The target is the pyocin immunity protein from Pseudomonas.

Target sequence: MNAQQLESYLDNLGRPHAELVAEGVVPAVDFIEVYPGAWTLYLEPVPGLYLCFWAENKQFESVIVSLAETATAKTVYKHKLPDPYVECVTRDVALNVLGEPFESKGPFKMPLPMGEVGGWDKFHLLDQKYPGIIALFKYDVAMNVTGVAFALEQTGFDRMRDEVKRQAGE

Starting minibinder: MSKIFVIVEKYKSEDGDRYAVRFFDESGLLIDFLVDIDAEQVEDILAELGLELDEEKNVQEFDALMNFN

In silico complex, binder last:
């Protein structure tokens, strides 16, 4: 696992799992189903790196990188992120390197076990290489980067949220 | 104060009813995810947000306010 291989995952967001296996982008291994009937399925090529697929259509929707231990993620990715993200170890550095986020939230007190967190920033990946992908940066209370998620702007969760709200609004 | 969304799903396990809790930012990106917790654990989580679990529902969405500073 290296920065180029992680970039290869980013290049392939939005593609169906079957095509990615056929092209050797991802290994032909069983999905991690975190619970029976889960809406999302995962591959973990190395500890702390998760490839997230929407279970219904097997669309590749996000790449999730754990960069520090948290109450909810004990496994940490030990390899490099691609440039320029590899440099972004604190919020101040991320802002200097990536510029202004289009959305910033926090700090918050989340329910236990998560507790106090520094919040999160959202950045567009604005060059033509990654159109329609958001980088979500998560922080601890000291503003260290604890994780980064690279996700499609629209995922299966957007459809599920709309349906859940319609049912709850009854 | 910031608005987040919380989705709670009940699923069947060998140990009985178990829950998955997903926390989303305002625009729908997943922030955090807890699984394999029981109703008491979900009730505690939701109570910290001023929310209440309905054990009759398989899927529940909540709006929550998270900024305590």
């Amino acid at each position: 696992m290296n920065a180029q291989q992680l970039e290869s995952y980013l290049d392939n967001l939005g593609r169906p799992h079957a095509e990615l296996v056929a092209e050797g982008v991802v290994p032909a291994v069983d999905f991690i189903e975190v619970y029976p009937g889960a809406w999302t399925l995962y591959l973990e090529p190395v500890p702390g790196l998760y490839l997230c697929f929407w279970a219904e259509n097997k669309q590749f929707e996000s790449v999730i990188v754990s960069l520090a231990e948290t109450a909810t993620a004990k496994t940490v990715y030990k390899h490099k992120l691609p440039d320029p993200y590899v440099e972004c170890v604190t919020r101040d550095v991320a802002l200097n390197v990536l510029g202004e986020p289009f959305e910033s939230k926090g700090p918050f007190k989340m329910p236990l076990p998560m507790g106090e967190v520094g919040g999160w920033d959202k950045f567009h990946l604005l060059d033509q290489k990654y159109p329609g992908i958001i980088a979500l940066f998560k922080y601890d209370v000291a503003m260290n980067v604890t994780g980064v998620a690279f996700a499609l702007e629209q995922t299966g969760f957007d459809r599920m949220r709309d349906e859940v709200k319609r049912q709850a609004g009854e | 104060m910031s608005k987040i969304f919380v989705i709670v799903e009940k699923y069947k396990s060998e140990d009985g009813d178990r829950y998955a809790v997903r926390f989303f930012d305002e625009s729908g990106l997943l922030i955090d995810f807890l699984v394999d917790i029981d109703a008491e654990q979900v009730e505690d989580i939701l109570a910290e947000l001023g929310l209440e679990l309905d054990e009759e529902k398989n899927v529940q969405e909540f709006d929550a306010l998270m900024n305590f500073n």

All structures and effects on binding described here are computed from models of the interface, not measured.

## Candidate 1

The replacements are glutamate 48 to tyrosine and phenylalanine 68 to tyrosine. Predicted affinity is maintained relative to the reference, initially the starting design. Binder Glu48 touches target Pro111 and hydrogen-bonds to the Leu112 backbone; tyrosine lies along target Lys109 to Pro111 and bonds to the Lys109 backbone instead. Binder Tyr68 adds contact with target Lys105, Gly106 and Phe108, without net benefit. Neither replacement is kept.

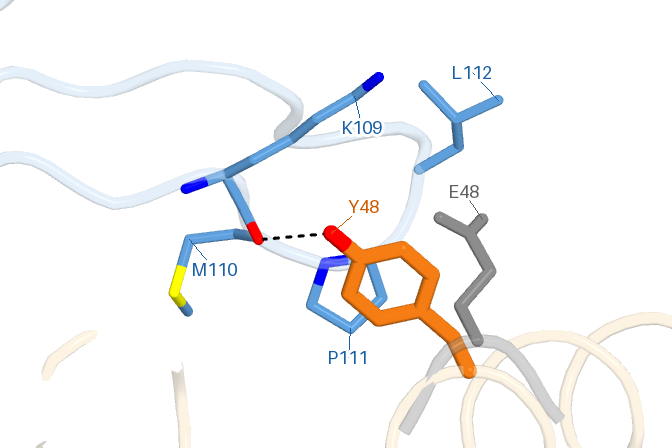
Glutamate 48 to tyrosine beside target Lys109 to Leu112, with the old side chain gray, the new one orange and target residues blue. Throughout, dashed lines are the polar contacts of just the one model drawn; the discussion ignores those that don't recur across predictions.

## Candidate 2

With arginine 22 to lysine and aspartate 32 to methionine, the computed call is weaker binding than the reference. Lysine keeps the hydrogen bond to target Tyr35 but loses Trp39 and Phe157. Methionine gains target Met110 but gives up aspartate's hydrogen bond to Thr72. Either loss could be responsible.

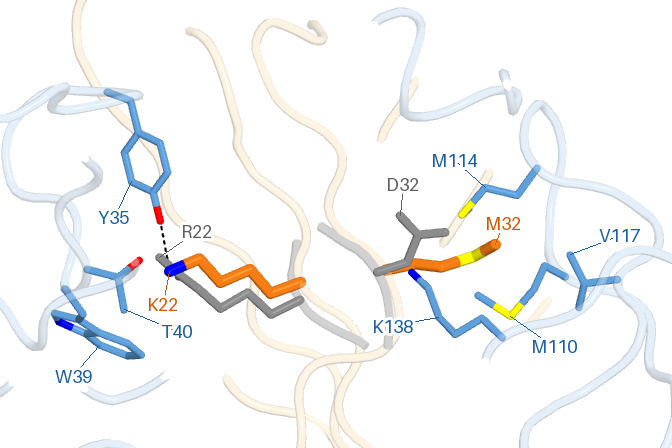
Arginine 22 to lysine and aspartate 32 to methionine, with target residues including Tyr35, Trp39, Met110 and Met114.

## Candidate 3

For phenylalanine 33 to arginine, we expect weaker binding than the reference. The binder's ring rests against target Tyr35 and Tyr42, whereas arginine hydrogen-bonds to Tyr42 and leaves Tyr35. A polar bond seems a poor trade for aromatic contact here.

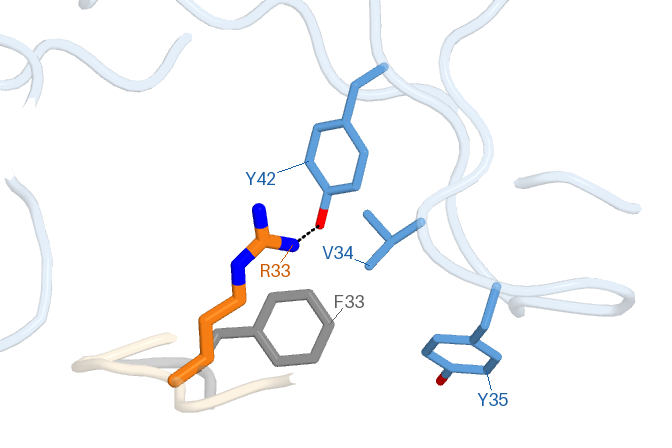
Phenylalanine 33 to arginine near target Val34, Tyr35 and Tyr42.

## Candidate 4

The binder bearing glutamate 48 to leucine is predicted to fall far below the reference. Leucine still touches target Pro111 but cannot hydrogen-bond to the Leu112 backbone. Since the tolerated tyrosine also bonds to this loop's backbone, a polar anchor probably matters.

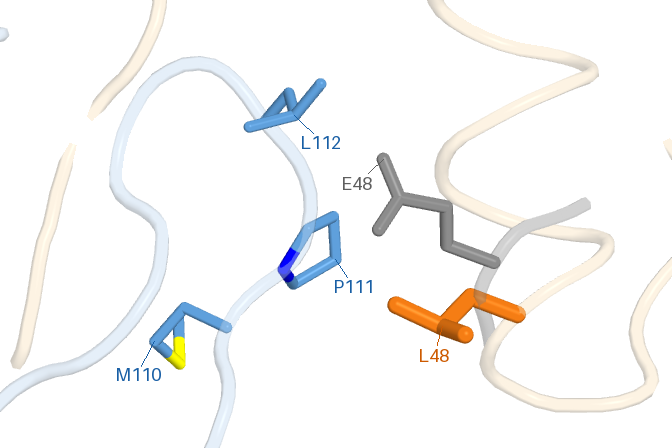
Glutamate 48 to leucine beside target Met110, Pro111 and Leu112.

## Candidate 5

Carrying glutamate 9 to methionine, isoleucine 31 to valine and aspartate 32 to leucine, the binder forms a far weaker predicted interaction than the reference. No reliable binding arrangement emerges, so the new contacts are unknown. The replacements remove side chains that hydrogen-bond to target Tyr35 and Thr72 and shorten one that meets Trp120 and Leu136, but none can be singled out.

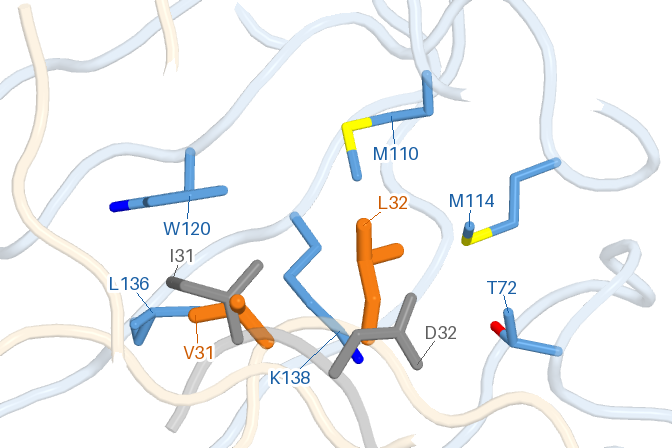
Isoleucine 31 to valine and aspartate 32 to leucine, with target residues including Thr72, Trp120 and Leu136.

## Candidate 6

Glutamate 9 to histidine with methionine 66 to isoleucine gives a binder predicted to be better than the reference. Histidine retains glutamate's hydrogen bond to target Tyr35 and its contact with Tyr35 and Trp39, while isoleucine retains target Phe108 and Met110. These unchanged partners do not explain the gain, though elsewhere binder Arg22 gains a hydrogen bond to target Thr40 and binder Asp63 a salt bridge to target Arg161. Both replacements enter the reference.

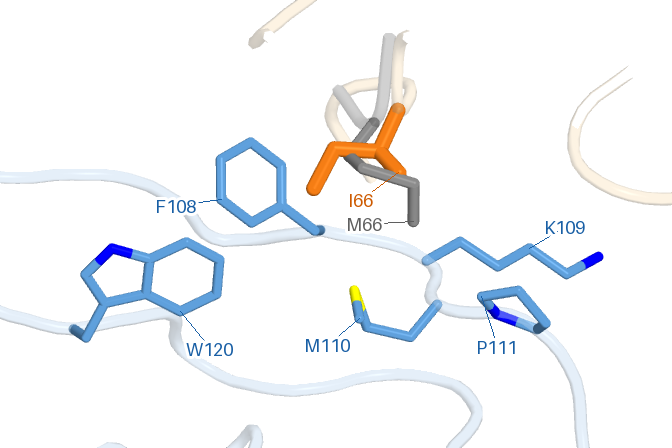
Methionine 66 to isoleucine near target Phe108 to Pro111 and Trp120.

## Candidate 7

The replacement is isoleucine 7 to tyrosine, and predicted affinity holds level. Both side chains meet target Trp39 and Phe157, so the site appears to accept a ring without rewarding it. Isoleucine stays.

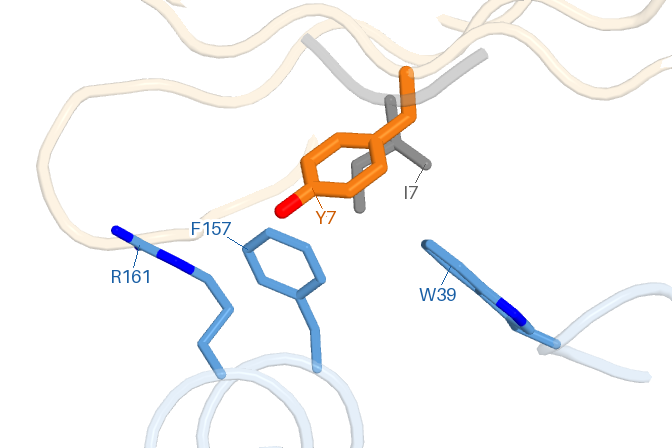
Isoleucine 7 to tyrosine near target Trp39, Phe157 and Arg161.

## Candidate 8

For glutamate 26 to aspartate, the computed call is unchanged binding. The shorter acid in this binder loop keeps the salt bridge to target Lys105 and comes near the like-charged Glu103 at no evident cost. Glutamate stays.

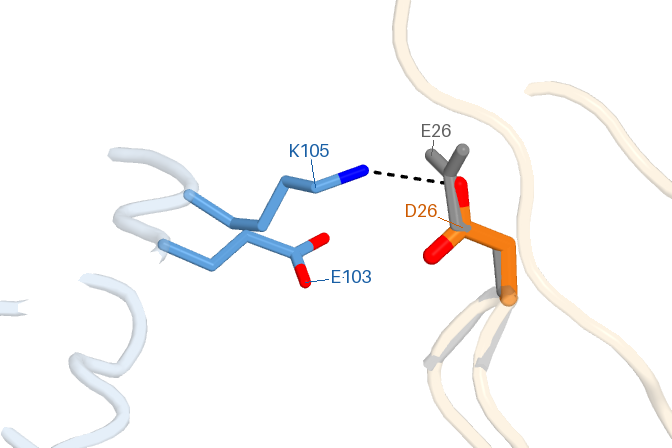
Glutamate 26 to aspartate near target Glu103 and Lys105.

## Candidate 9

With tyrosine 11 to methionine, we expect much weaker binding than the reference. The ring on the binder's first strand lies against target Tyr35 and Pro36, while methionine finds no lasting contact. Binder His9 also loses its hydrogen bond to target Tyr35, suggesting that the ring steadies this whole edge.

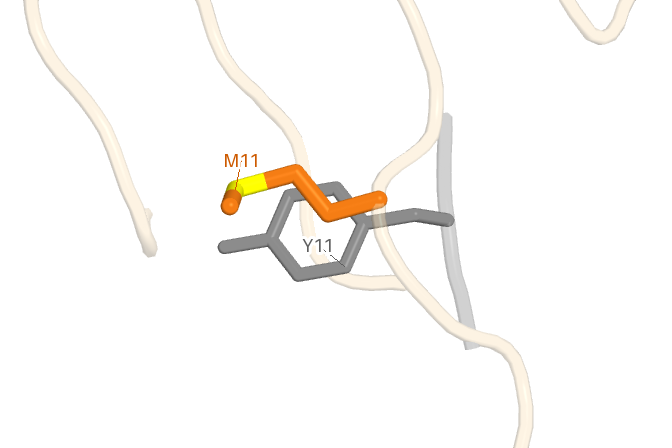
Tyrosine 11 to methionine, with the old binder overlaid on the new pose and no target residue near enough to draw.

## Candidate 10

The binder bearing leucine 30 to glutamate is predicted to perform like the reference. Either residue only grazes target Tyr42 and Leu136, which may be why this loop position tolerates a charge. Leucine stays.

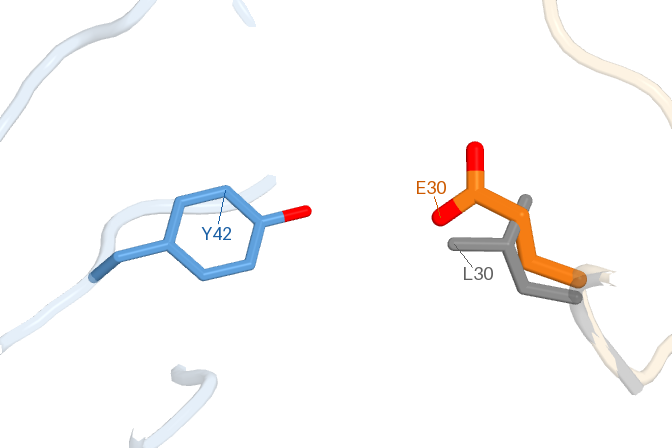
Leucine 30 to glutamate near target Tyr42.

## Candidate 11

Carrying isoleucine 45 to arginine in its helix, the binder forms a weaker predicted interaction than the reference. Arginine keeps target Pro111 and adds contact and a backbone hydrogen bond with Leu112. However, binder His9 and Arg22 lose their hydrogen bonds to target Tyr35, so the long side chain may shift the binder's seating.

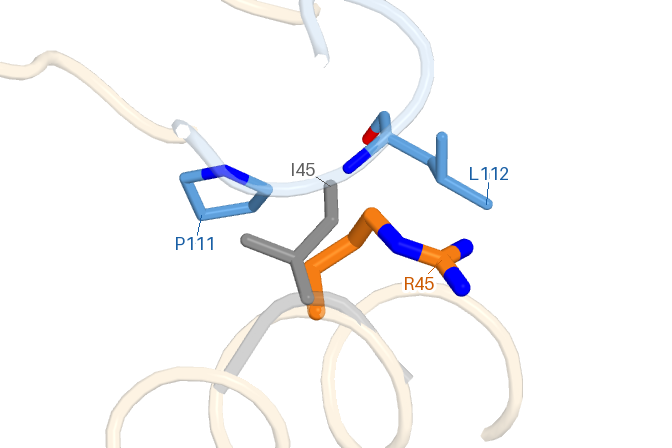
Isoleucine 45 to arginine beside target Pro111 and Leu112.

## Candidate 12

Phenylalanine 23 to serine makes for a far poorer predicted binder than the reference. The ring on the binder's second strand sits against target Met110 and Met114, whereas serine scarcely reaches Met110. Those greasy side chains probably need a large nonpolar partner.

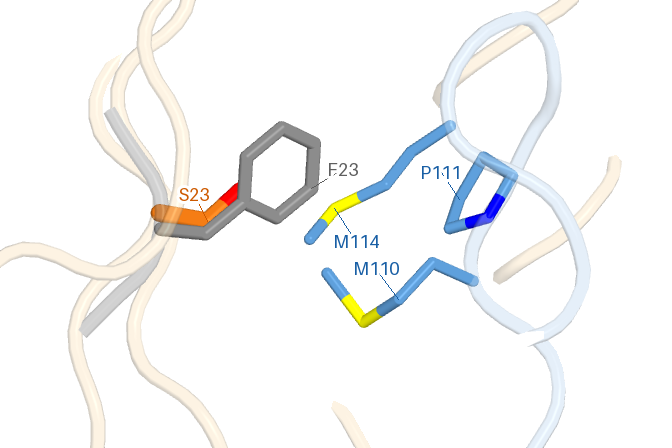
Phenylalanine 23 to serine near target Met110, Pro111 and Met114.

## Candidate 13

The replacements are histidine 9 back to glutamate, phenylalanine 33 to methionine and leucine 34 to tyrosine. Predicted affinity drops sharply. Glutamate keeps histidine's partners, and tyrosine adds hydrogen bonds to the backbone of target Pro111 and Met114. Methionine, though, largely abandons target Val34, Tyr35 and Tyr42. Losing the ring is a plausible cause, consistent with candidate 3, but it is not isolated here.

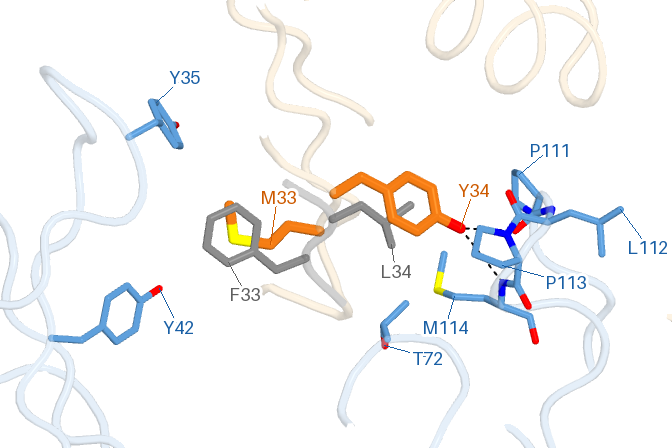
Phenylalanine 33 to methionine and leucine 34 to tyrosine, with target Tyr35, Tyr42, Thr72 and Pro111 to Met114.

## Candidate 14

For phenylalanine 23 to alanine, the computed call is far weaker binding than the reference. Like serine, alanine loses target Met114 and only brushes Met110. Because alanine is nonpolar, the shared problem appears to be lost bulk.

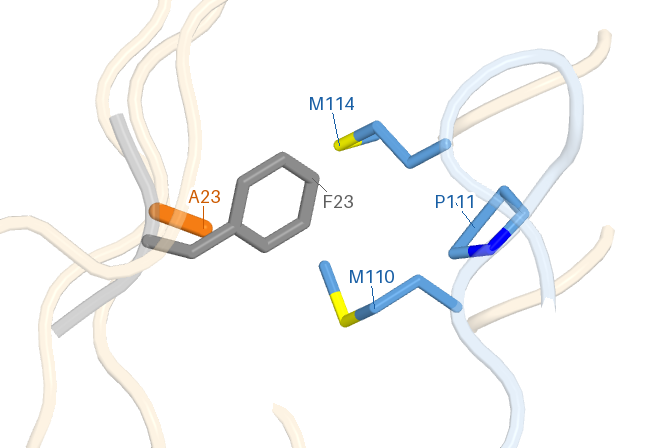
Phenylalanine 23 to alanine near target Met110, Pro111 and Met114.

## Candidate 15

With aspartate 25 to threonine, we expect stronger binding than the reference. Aspartate in this binder loop forms a salt bridge with target Lys122 but sits close to the negative Glu103. Threonine hydrogen-bonds to Lys122 and keeps contact with target Trp120, probably relieving the repulsion while preserving the polar link. It joins the reference.

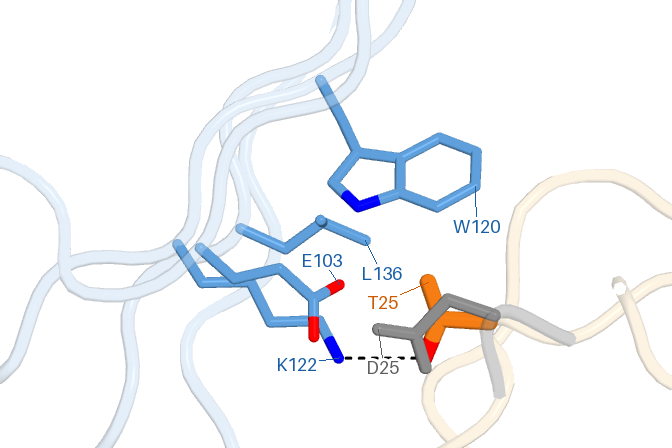
Aspartate 25 to threonine among target Glu103, Trp120, Lys122 and Leu136.

## Candidate 16

The binder bearing arginine 22 to valine, phenylalanine 24 to arginine and isoleucine 45 to threonine is predicted to outperform the reference. Valine gives up target Phe157 and only skims Tyr35, the new arginine retains Phe157, and threonine retains target Pro111. Binder Leu29 picks up target Ile134, but the contacts offer no clear explanation. All three replacements are carried forward, with no way to divide the credit.

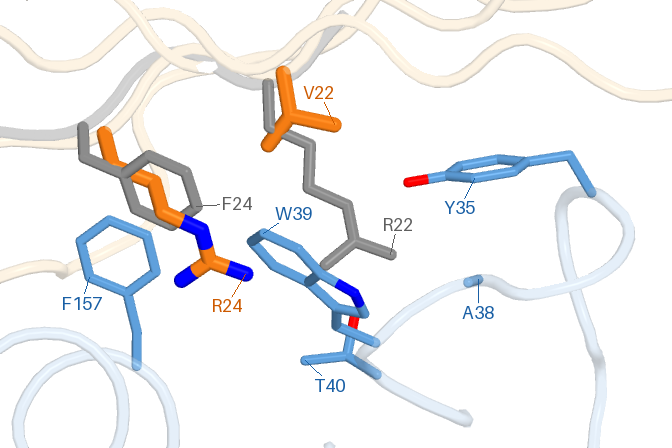
Arginine 22 to valine and phenylalanine 24 to arginine, with target residues including Tyr35, Trp39 and Phe157.

## Candidate 17

Carrying phenylalanine 5 to aspartate, threonine 25 to methionine and glutamate 48 to aspartate, the binder forms a much weaker predicted interaction than the reference. Binder Asp5 keeps target Phe157 and turns contact with Arg161 into a salt bridge. Methionine loses the hydrogen bond to target Lys122, and binder Asp48, apparently too short, loses the one to the target's Leu112 backbone. These losses may outweigh the new charge pair.

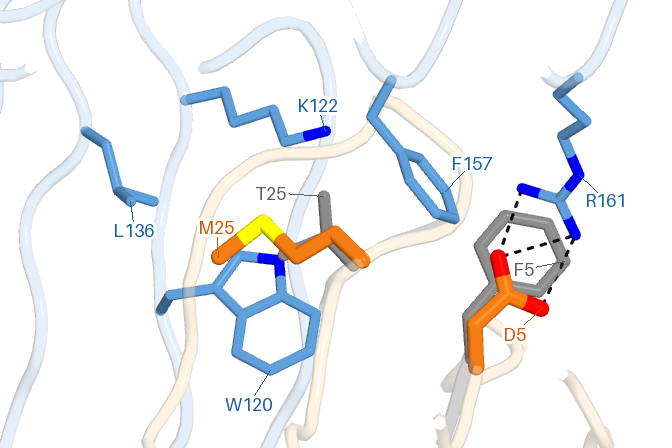
Phenylalanine 5 to aspartate and threonine 25 to methionine, with target Trp120, Lys122, Leu136, Phe157 and Arg161.

## Candidate 18

Tyrosine 11 to asparagine with alanine 20 to arginine gives a far poorer predicted binder than the reference. Asparagine hardly reaches target Tyr35 and Pro36, and arginine meets Val34 where alanine met Tyr35. The missing ring echoes candidate 9, though the bulky arginine may contribute.

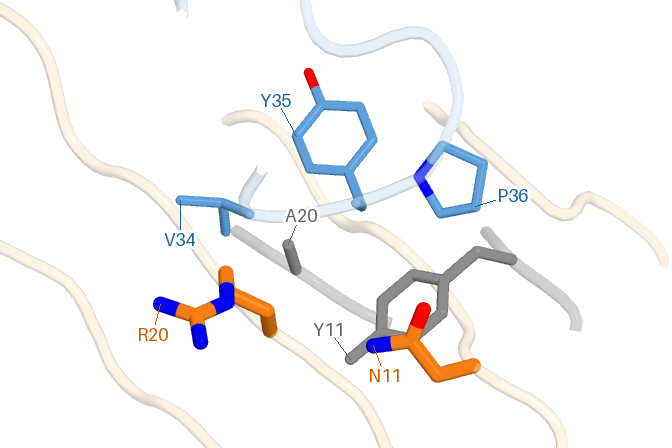
Tyrosine 11 to asparagine and alanine 20 to arginine near target Val34, Tyr35 and Pro36.

## Candidate 19

The replacements are phenylalanine 23 to methionine, glutamate 48 to asparagine and phenylalanine 68 to tyrosine. Predicted affinity falls steeply. Methionine keeps target Met110 and Met114 but loses Pro111, and asparagine misses the bond to the target's Leu112 backbone. Tyrosine largely withdraws from target Lys105, Phe108 and Trp120. It was tolerated in candidate 1, albeit in a different setting, so the other two are likelier causes.

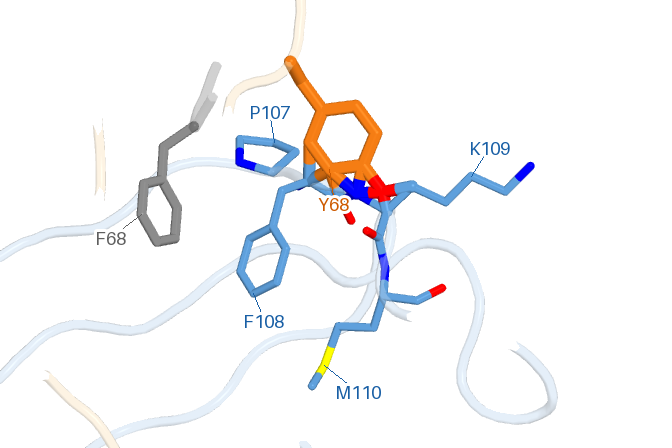
Phenylalanine 68 to tyrosine near target Pro107 to Met110, with the old binder overlaid on the new pose.

## What the predictions favor

The best design is candidate 16, predicted to bind far better than the start, with a confidently modelled interface. It carries His9, Val22, Arg24, Thr25, Thr45 and Ile66.

Final sequence: MSKIFVIVHKYKSEDGDRYAVVFRTESGLLIDFLVDIDAEQVEDTLAELGLELDEEKNVQEFDALINFN

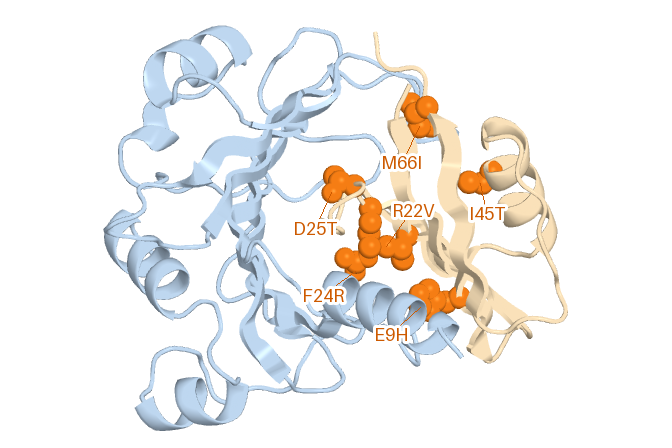
The final complex, with the target pale blue, the binder pale orange and side chains that differ from the start as orange spheres.

Around target Val34, Tyr35 and Pro36, the predictions favor aromatic rings at binder positions 11 and 33, supported by His9 hydrogen-bonding to target Tyr35. Along the target loop from Met110 to Met114, they favor a bulky phenylalanine at binder position 23 and a side chain at 48 that can reach and hydrogen-bond to the backbone, as glutamate does. Between target Glu103 and Lys122, they favor a small, neutral hydrogen-bonding residue at binder position 25. Binder Asp32, which bonds to target Thr72, also seems worth keeping, although it was only replaced in combinations.

Binder positions 7, 26 and 30 show some latitude. The predictions argue against removing the rings at 11, 23 and 33, placing arginine at 45, or using leucine and probably shorter polar residues at 48. A new hydrogen bond or salt bridge does not appear to repay the loss of these established contacts.